Designing a nanobody against a HigA-family antidote protein

The surface this nanobody covers is mostly helical, a patch of aromatic and polar side chains bordered by a short loop. It belongs to a bacterial addiction module antidote protein of the HigA family.

Target sequence: MTAKRPSKSRVRMSHPGAILRDNFLKTHGLSVYRVAKEIGVPLPRLNDIILAKRGISAEMGVLLARYFGTSEDFFVNLQGDFDRRNAERALKVRLAAIRPVVCRRN

Starting nanobody: EVQLVESGGGLVQPGGSLRLSCAASDYVSRFYNIGWYRQAPGKGREFVAAIVGADIADYADSVKGRFTISRDNSKNTVYLQMNSLRAEDTAVYYCAARPRPGTPYKYWGQGTQVTVSS

The predicted pose of the binder on its target:
Amino acid sequence: MTAKRPSKSRVRMSHPGAILRDNFLKTHGLSVYRVAKEIGVPLPRLNDIILAKRGISAEMGVLLARYFGTSEDFFVNLQGDFDRRNAERALKVRLAAIRPVVCRRN
Amino acid sequence: EVQLVESGGGLVQPGGSLRLSCAASDYVSRFYNIGWYRQAPGKGREFVAAIVGADIADYADSVKGRFTISRDNSKNTVYLQMNSLRAEDTAVYYCAARPRPGTPYKYWGQGTQVTVSS
């Protein structure tokens, strides 16, 4: 088995807003104000994402992906991974009680 | 001015592995994005994987779980470990780099051929 992604699940567990702040804005000296202005979104909407008060929508994700030059689904997938992990944690007992469907083949 | 040189391509059977290297003539940590694109015969160039942000790997859906991108700053080199190779991975693989956010990929290597064939 080759080495895993460098994340060790660390990046996957962080809120997408923290990743945006720390890995994309801070490292390149970009303010929330400048990014909001350049991608054409209201400053409060982007700021709420940075502060972990709001998730990244599909619309916001595409705008951020174009601006930062990632794959088109990169930020949406960050949000989806975060939400999935939280759901799995919250539903641990319920999930253990669900038996996967079995399909017979002839 | 900036040179990117790919190596590590070759012929491999389906299910096999290859590791591509991209040697840069400047510090790889100076690029905002650095990664890999590929082009199959008669097709357009498509994104494969890149290091984006401060050290985050970004992958095309078609390669997630099979390919791993990494960077060794001491050797000014970016690697693409390709496992579980399939015929559809056959292409010329290009290293590409972008110096700043909001700019196009400006620096491109000459490419290395990867052929997956039984």
């Amino acid at each position: 088995m080759t080495a895993k992604r460098p994340s060790k699940s660390r990046v996957r567990m962080s809120h997408p807003g923290a990743i945006l702040r720390d890995n994309f804005l801070k490292t390149h000296g970009l303010s929330v104000y400048r990014v909001a202005k350049e991608i054409g979104v209201p400053l409060p909407r982007l700021n709420d994402i940075i502060l972990a008060k709001r998730g990244i929508s599909a619309e916001m994700g595409v705008l951020l992906a174009r601006y930062f030059g990632t794959s088109e689904d990169f930020f949406v997938n960050l949000q989806g991974d975060f939400d999935r992990r939280n759901a799995e944690r919250a539903l641990k007992v319920r999930l253990a009680a669900i038996r996967p469907v079995v399909c017979r083949r002839n | 001015e900036v040179q990117l040189v790919e190596s590590g391509g070759g012929l491999v059977q389906p299910g096999g592995s290859l590791r591509l290297s991209c040697a840069a003539s400047d510090y790889v940590s100076r690029f905002y994005n650095i990664g890999w694109y590929r082009q199959a015969p008669g097709k357009g160039r498509e994104f494969v994987a890149a290091i984006v942000g401060a050290d985050i790997a970004d992958y095309a859906d078609s390669v997630k779980g099979r390919f791993t991108i990494s960077r060794d700053n001491s050797k000014n080199t970016v690697y693409l470990q390709m496992n579980s190779l399939r015929a559809e991975d056959t292409a010329v693989y290009y290293c590409a780099a972008r110096p700043r956010p909001g700019t196009p990929y400006k620096y491109w290597g000459q490419g290395t051929q990867v052929t997956v064939s039984s």

All structures and binding effects here are inferred by computation, not observed. Residues are numbered sequentially along each chain, without an antibody numbering scheme.

At the start, the binder's CDR1 meets target H28, F68 and G69, while CDR2 lies across target N23, F24, T27, T70, S71 and F74. Each trial makes its substitutions in the reference, the best design so far.

Trial 1. Suppose we can only afford variants that improve binding. Does D58N+G102L qualify?

Prediction: It doesn't; modelled binding goes down. Binder D58, in CDR2, hydrogen bonds to target S71 and its backbone and rests against F74, while binder G102, in CDR3, grazes Y67. The variant has no reliable pose. Neutral asparagine may be a poorer partner for S71, but either substitution could be responsible.

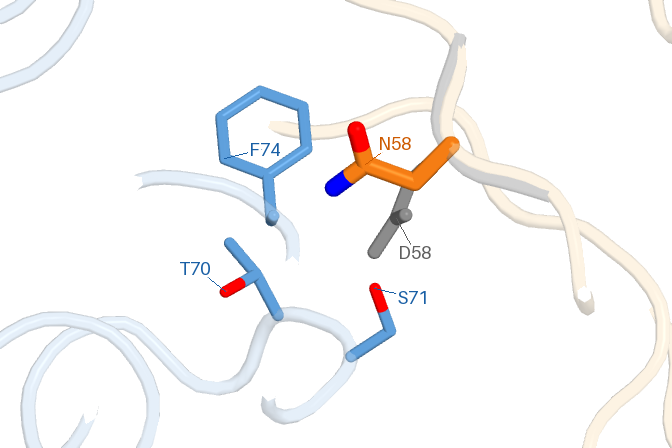
D58N laid onto the reference pose near target T70, S71 and F74, with the old side chain gray, the new one orange and target residues blue. The close-ups each come from a single predicted structure, whose polar contacts are dashed; only those that persist from model to model count as bonds in the text.

Trial 2. Does Y32L reduce binding to the target?

Prediction: No, it increases computed binding. In CDR1, leucine packs against target H28 and F68, just as tyrosine did. A smaller, nonpolar side chain may fit there more easily, though the unchanged partners leave the gain unexplained. This variant becomes the reference.

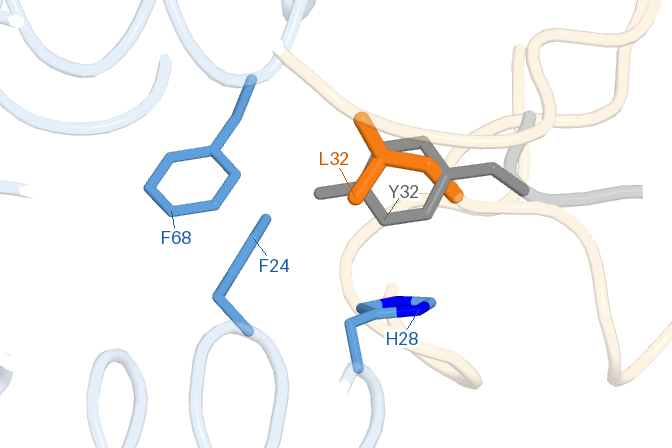
Y32L beside target F24, H28 and F68.

Trial 3. Assume L32Y+R98S is introduced. Is binding predicted to drop?

Prediction: No, it stays about level. The restored tyrosine keeps target H28 and F68, and adds packing and a hydrogen bond to F24's backbone. In CDR3, serine gives up R98's faint contact with target R66 through G69, while binder G102 gains a backbone bond to Y67. Gains and losses may cancel. The reference stands.

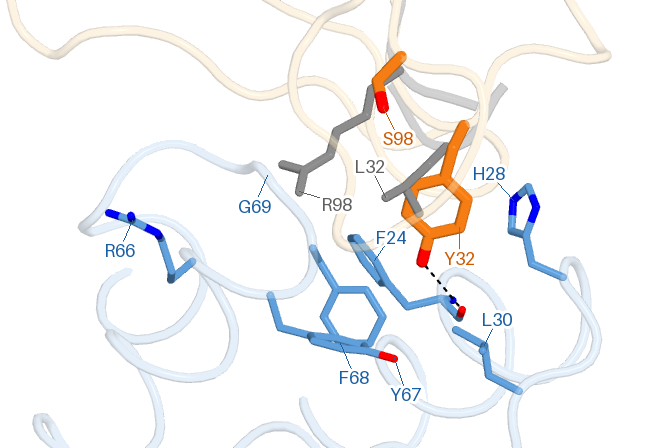
L32Y+R98S with target F24, H28, L30 and R66 through G69.

Trial 4. In which direction does R30F+F31W shift affinity?

Prediction: Downward; affinity likely drops sharply. Binder R30 makes no lasting target contact, F31 only brushes H28, and the variant finds no dependable pose. Such slight contacts explain little, although two large aromatics might reshape CDR1.

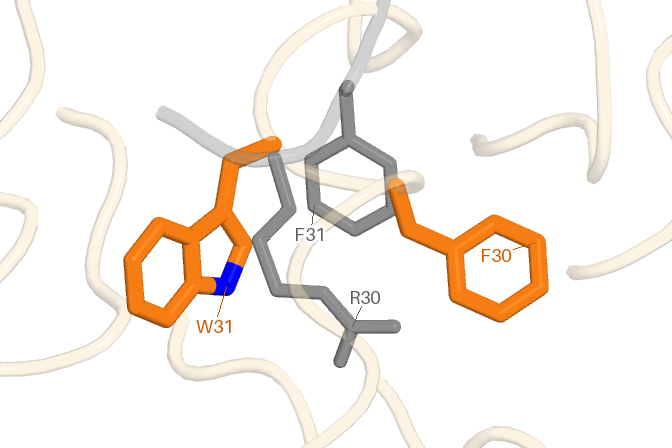
R30F+F31W, with no target residue near enough to draw.

Trial 5. Weaker or stronger: the binder with G102L?

Prediction: Much weaker, in the model. Glycine only skims target Y67, and with leucine the complex cannot be placed with confidence. Glycine permits backbone shapes that other residues resist, and CDR3 may rely on that freedom in this particular sequence.

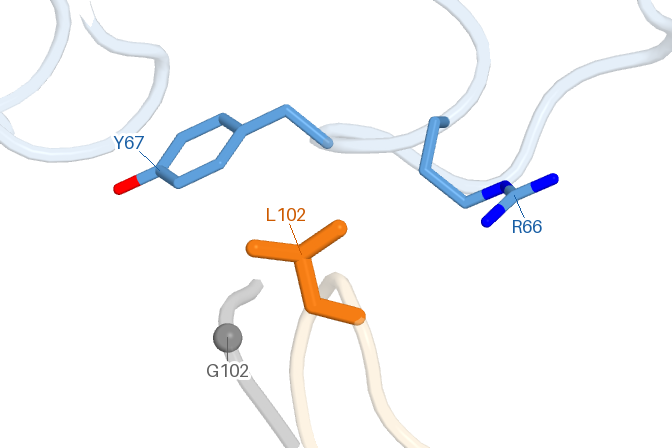
G102L near target R66 and Y67.

Trial 6. Does A54K+I56L improve or worsen binding?

Prediction: It improves modelled binding. In CDR2, alanine touched target T27; lysine also packs on N23 and forms a backbone-to-backbone bond with it. Leucine keeps isoleucine's contacts with N23 and F74 and adds F24. Lysine's long hydrocarbon stem and leucine's different branching may cover this patch better, though we cannot divide the credit. Both enter the reference.

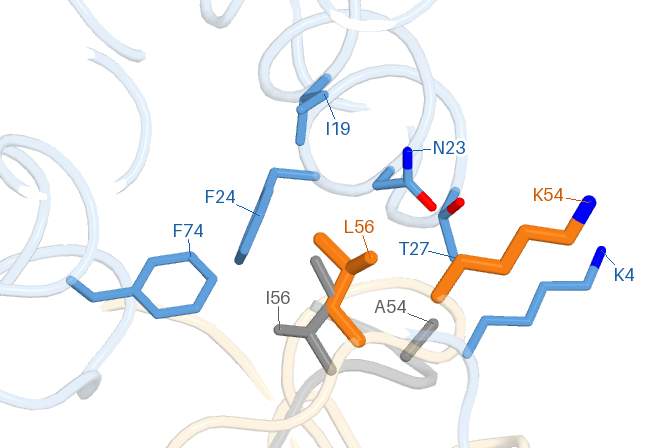
A54K+I56L with target I19, N23, F24, T27 and F74.

Trial 7. If only gains in binding are worth paying for, does F31Y+V52Y qualify?

Prediction: It doesn't; computed binding falls steeply. Binder F31 lies at the fringe by target H28, but V52 nestles against F24, T70 and F74. No convincing pose remains. Tyrosine plausibly overfills the space valine occupies, although F31Y may contribute.

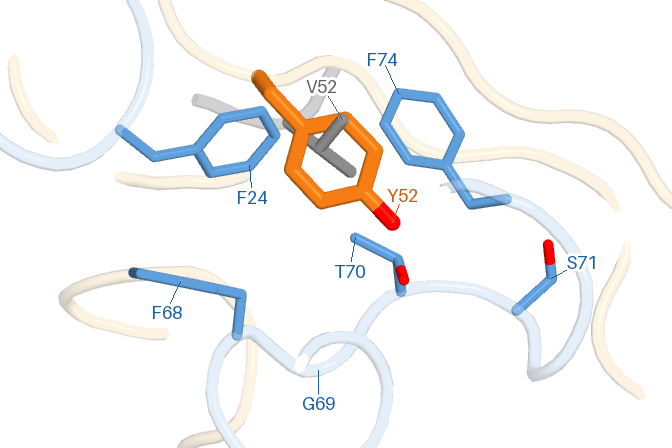
V52Y laid onto the reference pose among target F24, T70 and F74.

Trial 8. Does D58W reduce binding?

Prediction: Yes, it greatly reduces expected binding, and the pose becomes uncertain. Tryptophan cannot reproduce aspartate's hydrogen bonding to target S71 and brings far more bulk beside F74. This lone substitution suggests that binder position 58 needs a small hydrogen-bond acceptor, which a carboxylate provides well.

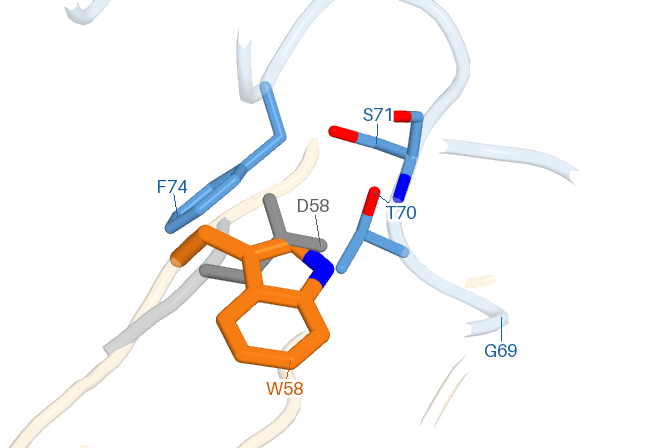
D58W laid onto the reference pose near target G69, T70, S71 and F74.

Trial 9. Assume G53S+P101I is introduced. Should we expect binding to drop?

Prediction: Yes, by a wide margin. Binder G53 lies lightly against target N23, F24 and H28, and P101 packs on Y67. The variant has no trustworthy pose. Serine may crowd CDR2, or losing proline's rigid ring may loosen CDR3.

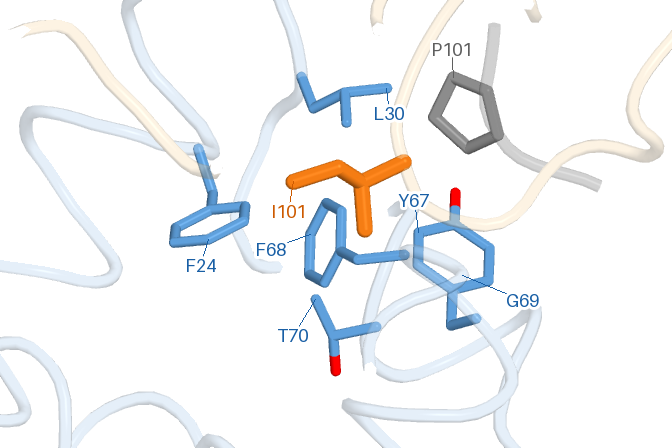
P101I laid onto the reference pose near target L30, Y67 and F68.

Trial 10. Which way does K54D+D55F move affinity?

Prediction: Downward; affinity likely falls a long way. Binder K54 lies along target N23 and T27, while D55 scarcely reaches N23. With no settled pose, we can only infer that a short acid replaces lysine's stem poorly, or that phenylalanine disturbs the CDR2 turn.

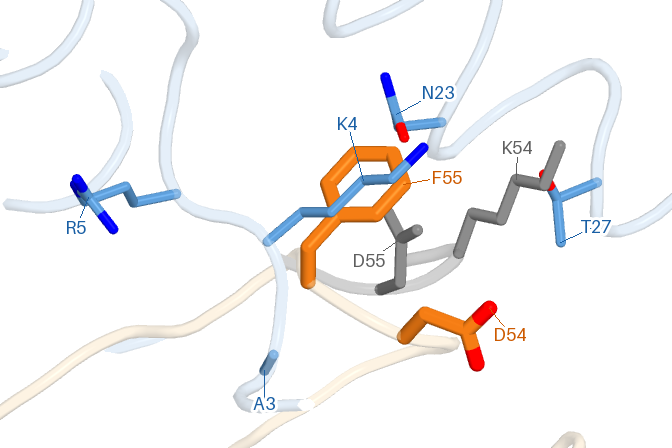
K54D+D55F laid onto the reference pose near target K4, R5, N23 and T27.

Trial 11. Weaker or stronger: the binder with G53F+Y105Q?

Prediction: Far weaker, as computed, with no credible pose. Binder Y105, in CDR3, only grazes target G69, whereas a ring at position 53 would need room beside N23, F24 and H28. Crowding there would fit trial 9 too, but neither trial isolates it.

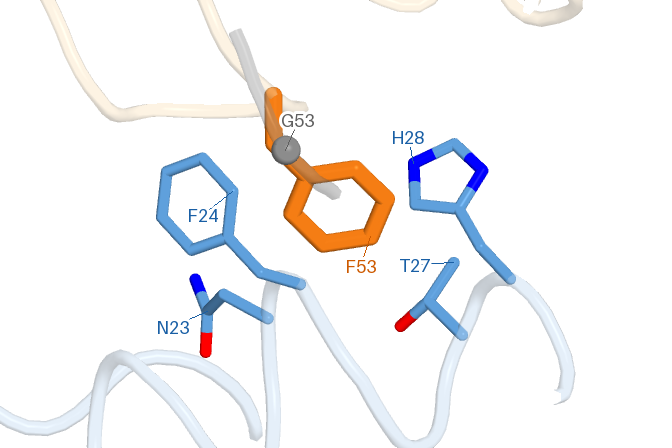
G53F beside target N23, F24, T27 and H28.

Trial 12. Does L32Y+K54A help or hurt binding?

Prediction: It worsens modelled binding. Tyrosine here loses leucine's hold on target H28 and F68. Alanine keeps the contacts with N23 and T27, including the backbone bond, so that bond does not require lysine. Binder G102 gains a backbone bond to Y67, apparently too little to compensate. The lost CDR1 packing is the likelier cause, consistent with trial 2.

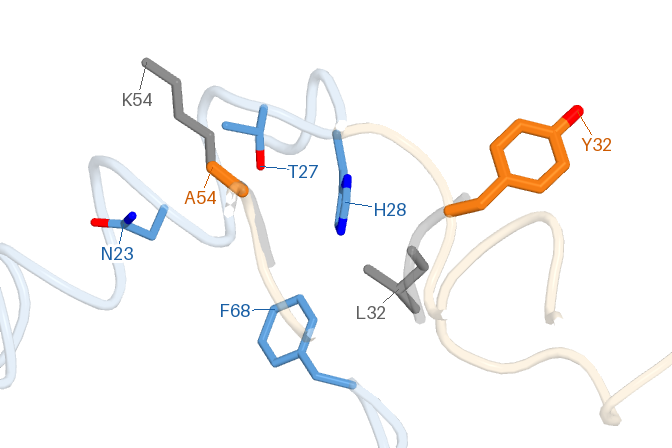
L32Y+K54A with target N23, T27, H28 and F68.

Trial 13. Our budget covers only improved binders. Does N33F+G53A qualify?

Prediction: It doesn't; expected binding drops heavily, and no firm pose emerges. Binder N33, in CDR1, hydrogen bonds to the backbone of target F68, which a phenylalanine side chain cannot do. Alanine adds a methyl group where G53 approaches N23, F24 and H28. Either could account for the loss.

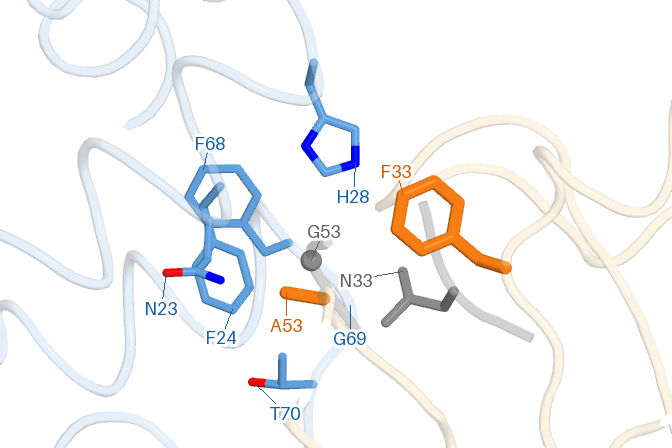
N33F+G53A near target N23, F24, H28, F68, G69 and T70.

Trial 14. Does P99E+G102L reduce binding?

Prediction: No, it increases computed binding. Where glycine grazed target Y67, leucine packs on E38 and Y67 and bonds backbone to backbone with Y67. Binder P101 adds contact with F68, and G53's backbone bonds to H28. Neither proline nor glutamate at 99 holds a target contact.

Why does this differ from trial 5? Removing P99 may free CDR3 to seat the leucine, but the reference has also acquired K54 and L56 since then. Both new substitutions are carried forward.

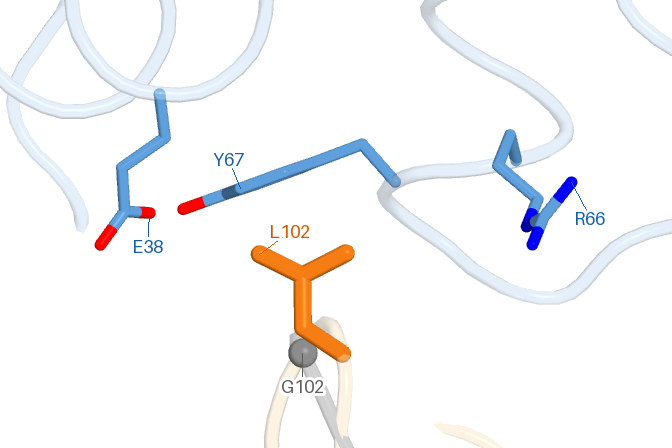
G102L with target E38, R66 and Y67.

Trial 15. Assume L32T+Y105L is introduced. Is binding predicted to fall?

Prediction: No, it stays roughly level. Threonine keeps target H28 but loses F68, and leucine at 105 gives up a faint touch on G69. Binder G53's bond to H28 and P101's contact with L30 also disappear. The contacts do not explain why these losses cost so little. The reference stays.

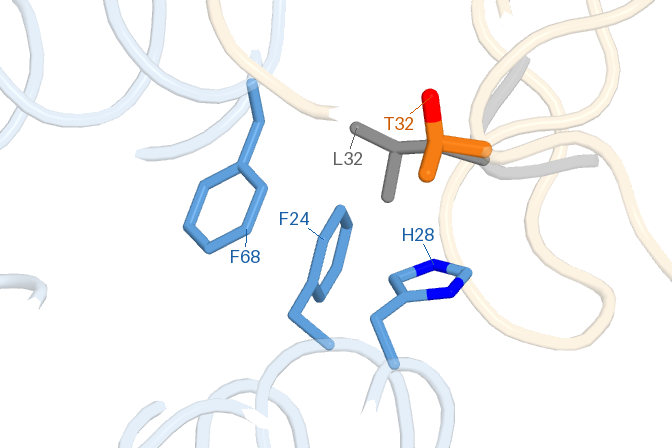
L32T beside target F24, H28 and F68.

Trial 16. In which direction does K54G+L102G shift affinity?

Prediction: Downward; affinity likely drops greatly. Glycine at 54 loses the backbone bond and packing at target N23 and T27, only brushing N23. Glycine at 102 loses E38 and the bond to Y67, which it now just skims. Binder G53's backbone bond moves from H28 to N23. Stripping both side chains probably loosens CDR2 and CDR3 together.

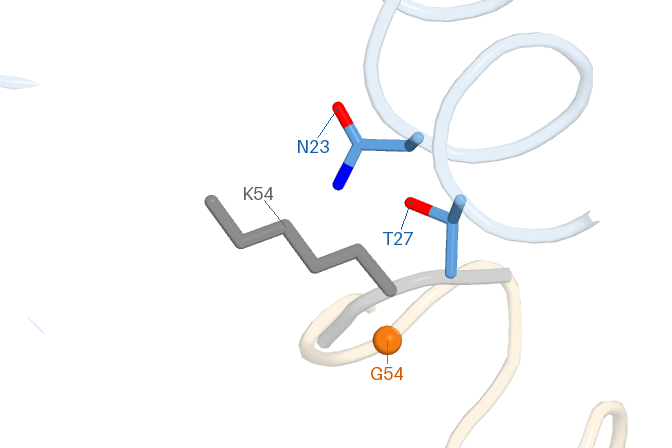
K54G near target N23 and T27.

The best design overall comes from trial 14. It carries Y32L+A54K+I56L+P99E+G102L, has a confidently modelled interface and is predicted to bind far better than the start.

Final nanobody: EVQLVESGGGLVQPGGSLRLSCAASDYVSRFLNIGWYRQAPGKGREFVAAIVGKDLADYADSVKGRFTISRDNSKNTVYLQMNSLRAEDTAVYYCAARERPLTPYKYWGQGTQVTVSS

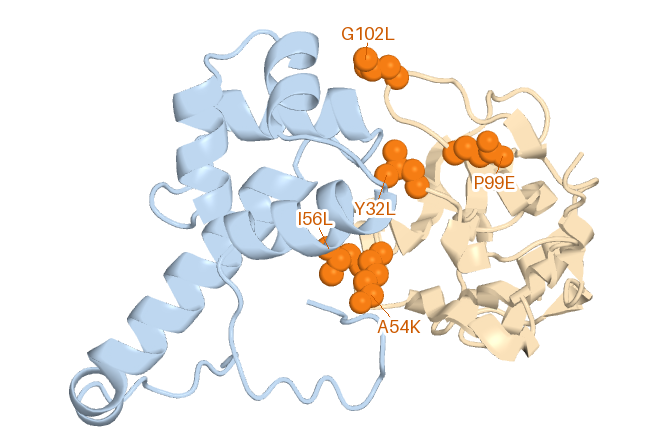
The final complex, target pale blue and binder pale orange, with side chains that differ from the start as orange spheres.

So what does this target want? The predictions favor compact nonpolar side chains against its aromatics: binder L32 on H28 and F68, V52 and L56 on F24 and F74, and P101 on L30, Y67 and F68. Position 32 has some latitude. They also favor binder K54 along N23 and T27, and L102 against E38 and Y67, the latter helpful only in a design that also has E99, K54 and L56.

The modelled polar anchors are binder D58 at target S71, N33 at the backbone of F68 and G69, and R98 at the backbone of Y67. In the framework, binder K64 forms a salt bridge with target D73, though the like-charged D61 remains close by.

The predictions argue against tryptophan at 58 and, from paired substitutions only, against any side chain at 53, aromatics at 33, 52 or 55, added aromatic bulk at 30 and 31, and trimming 54 and 102 to glycine.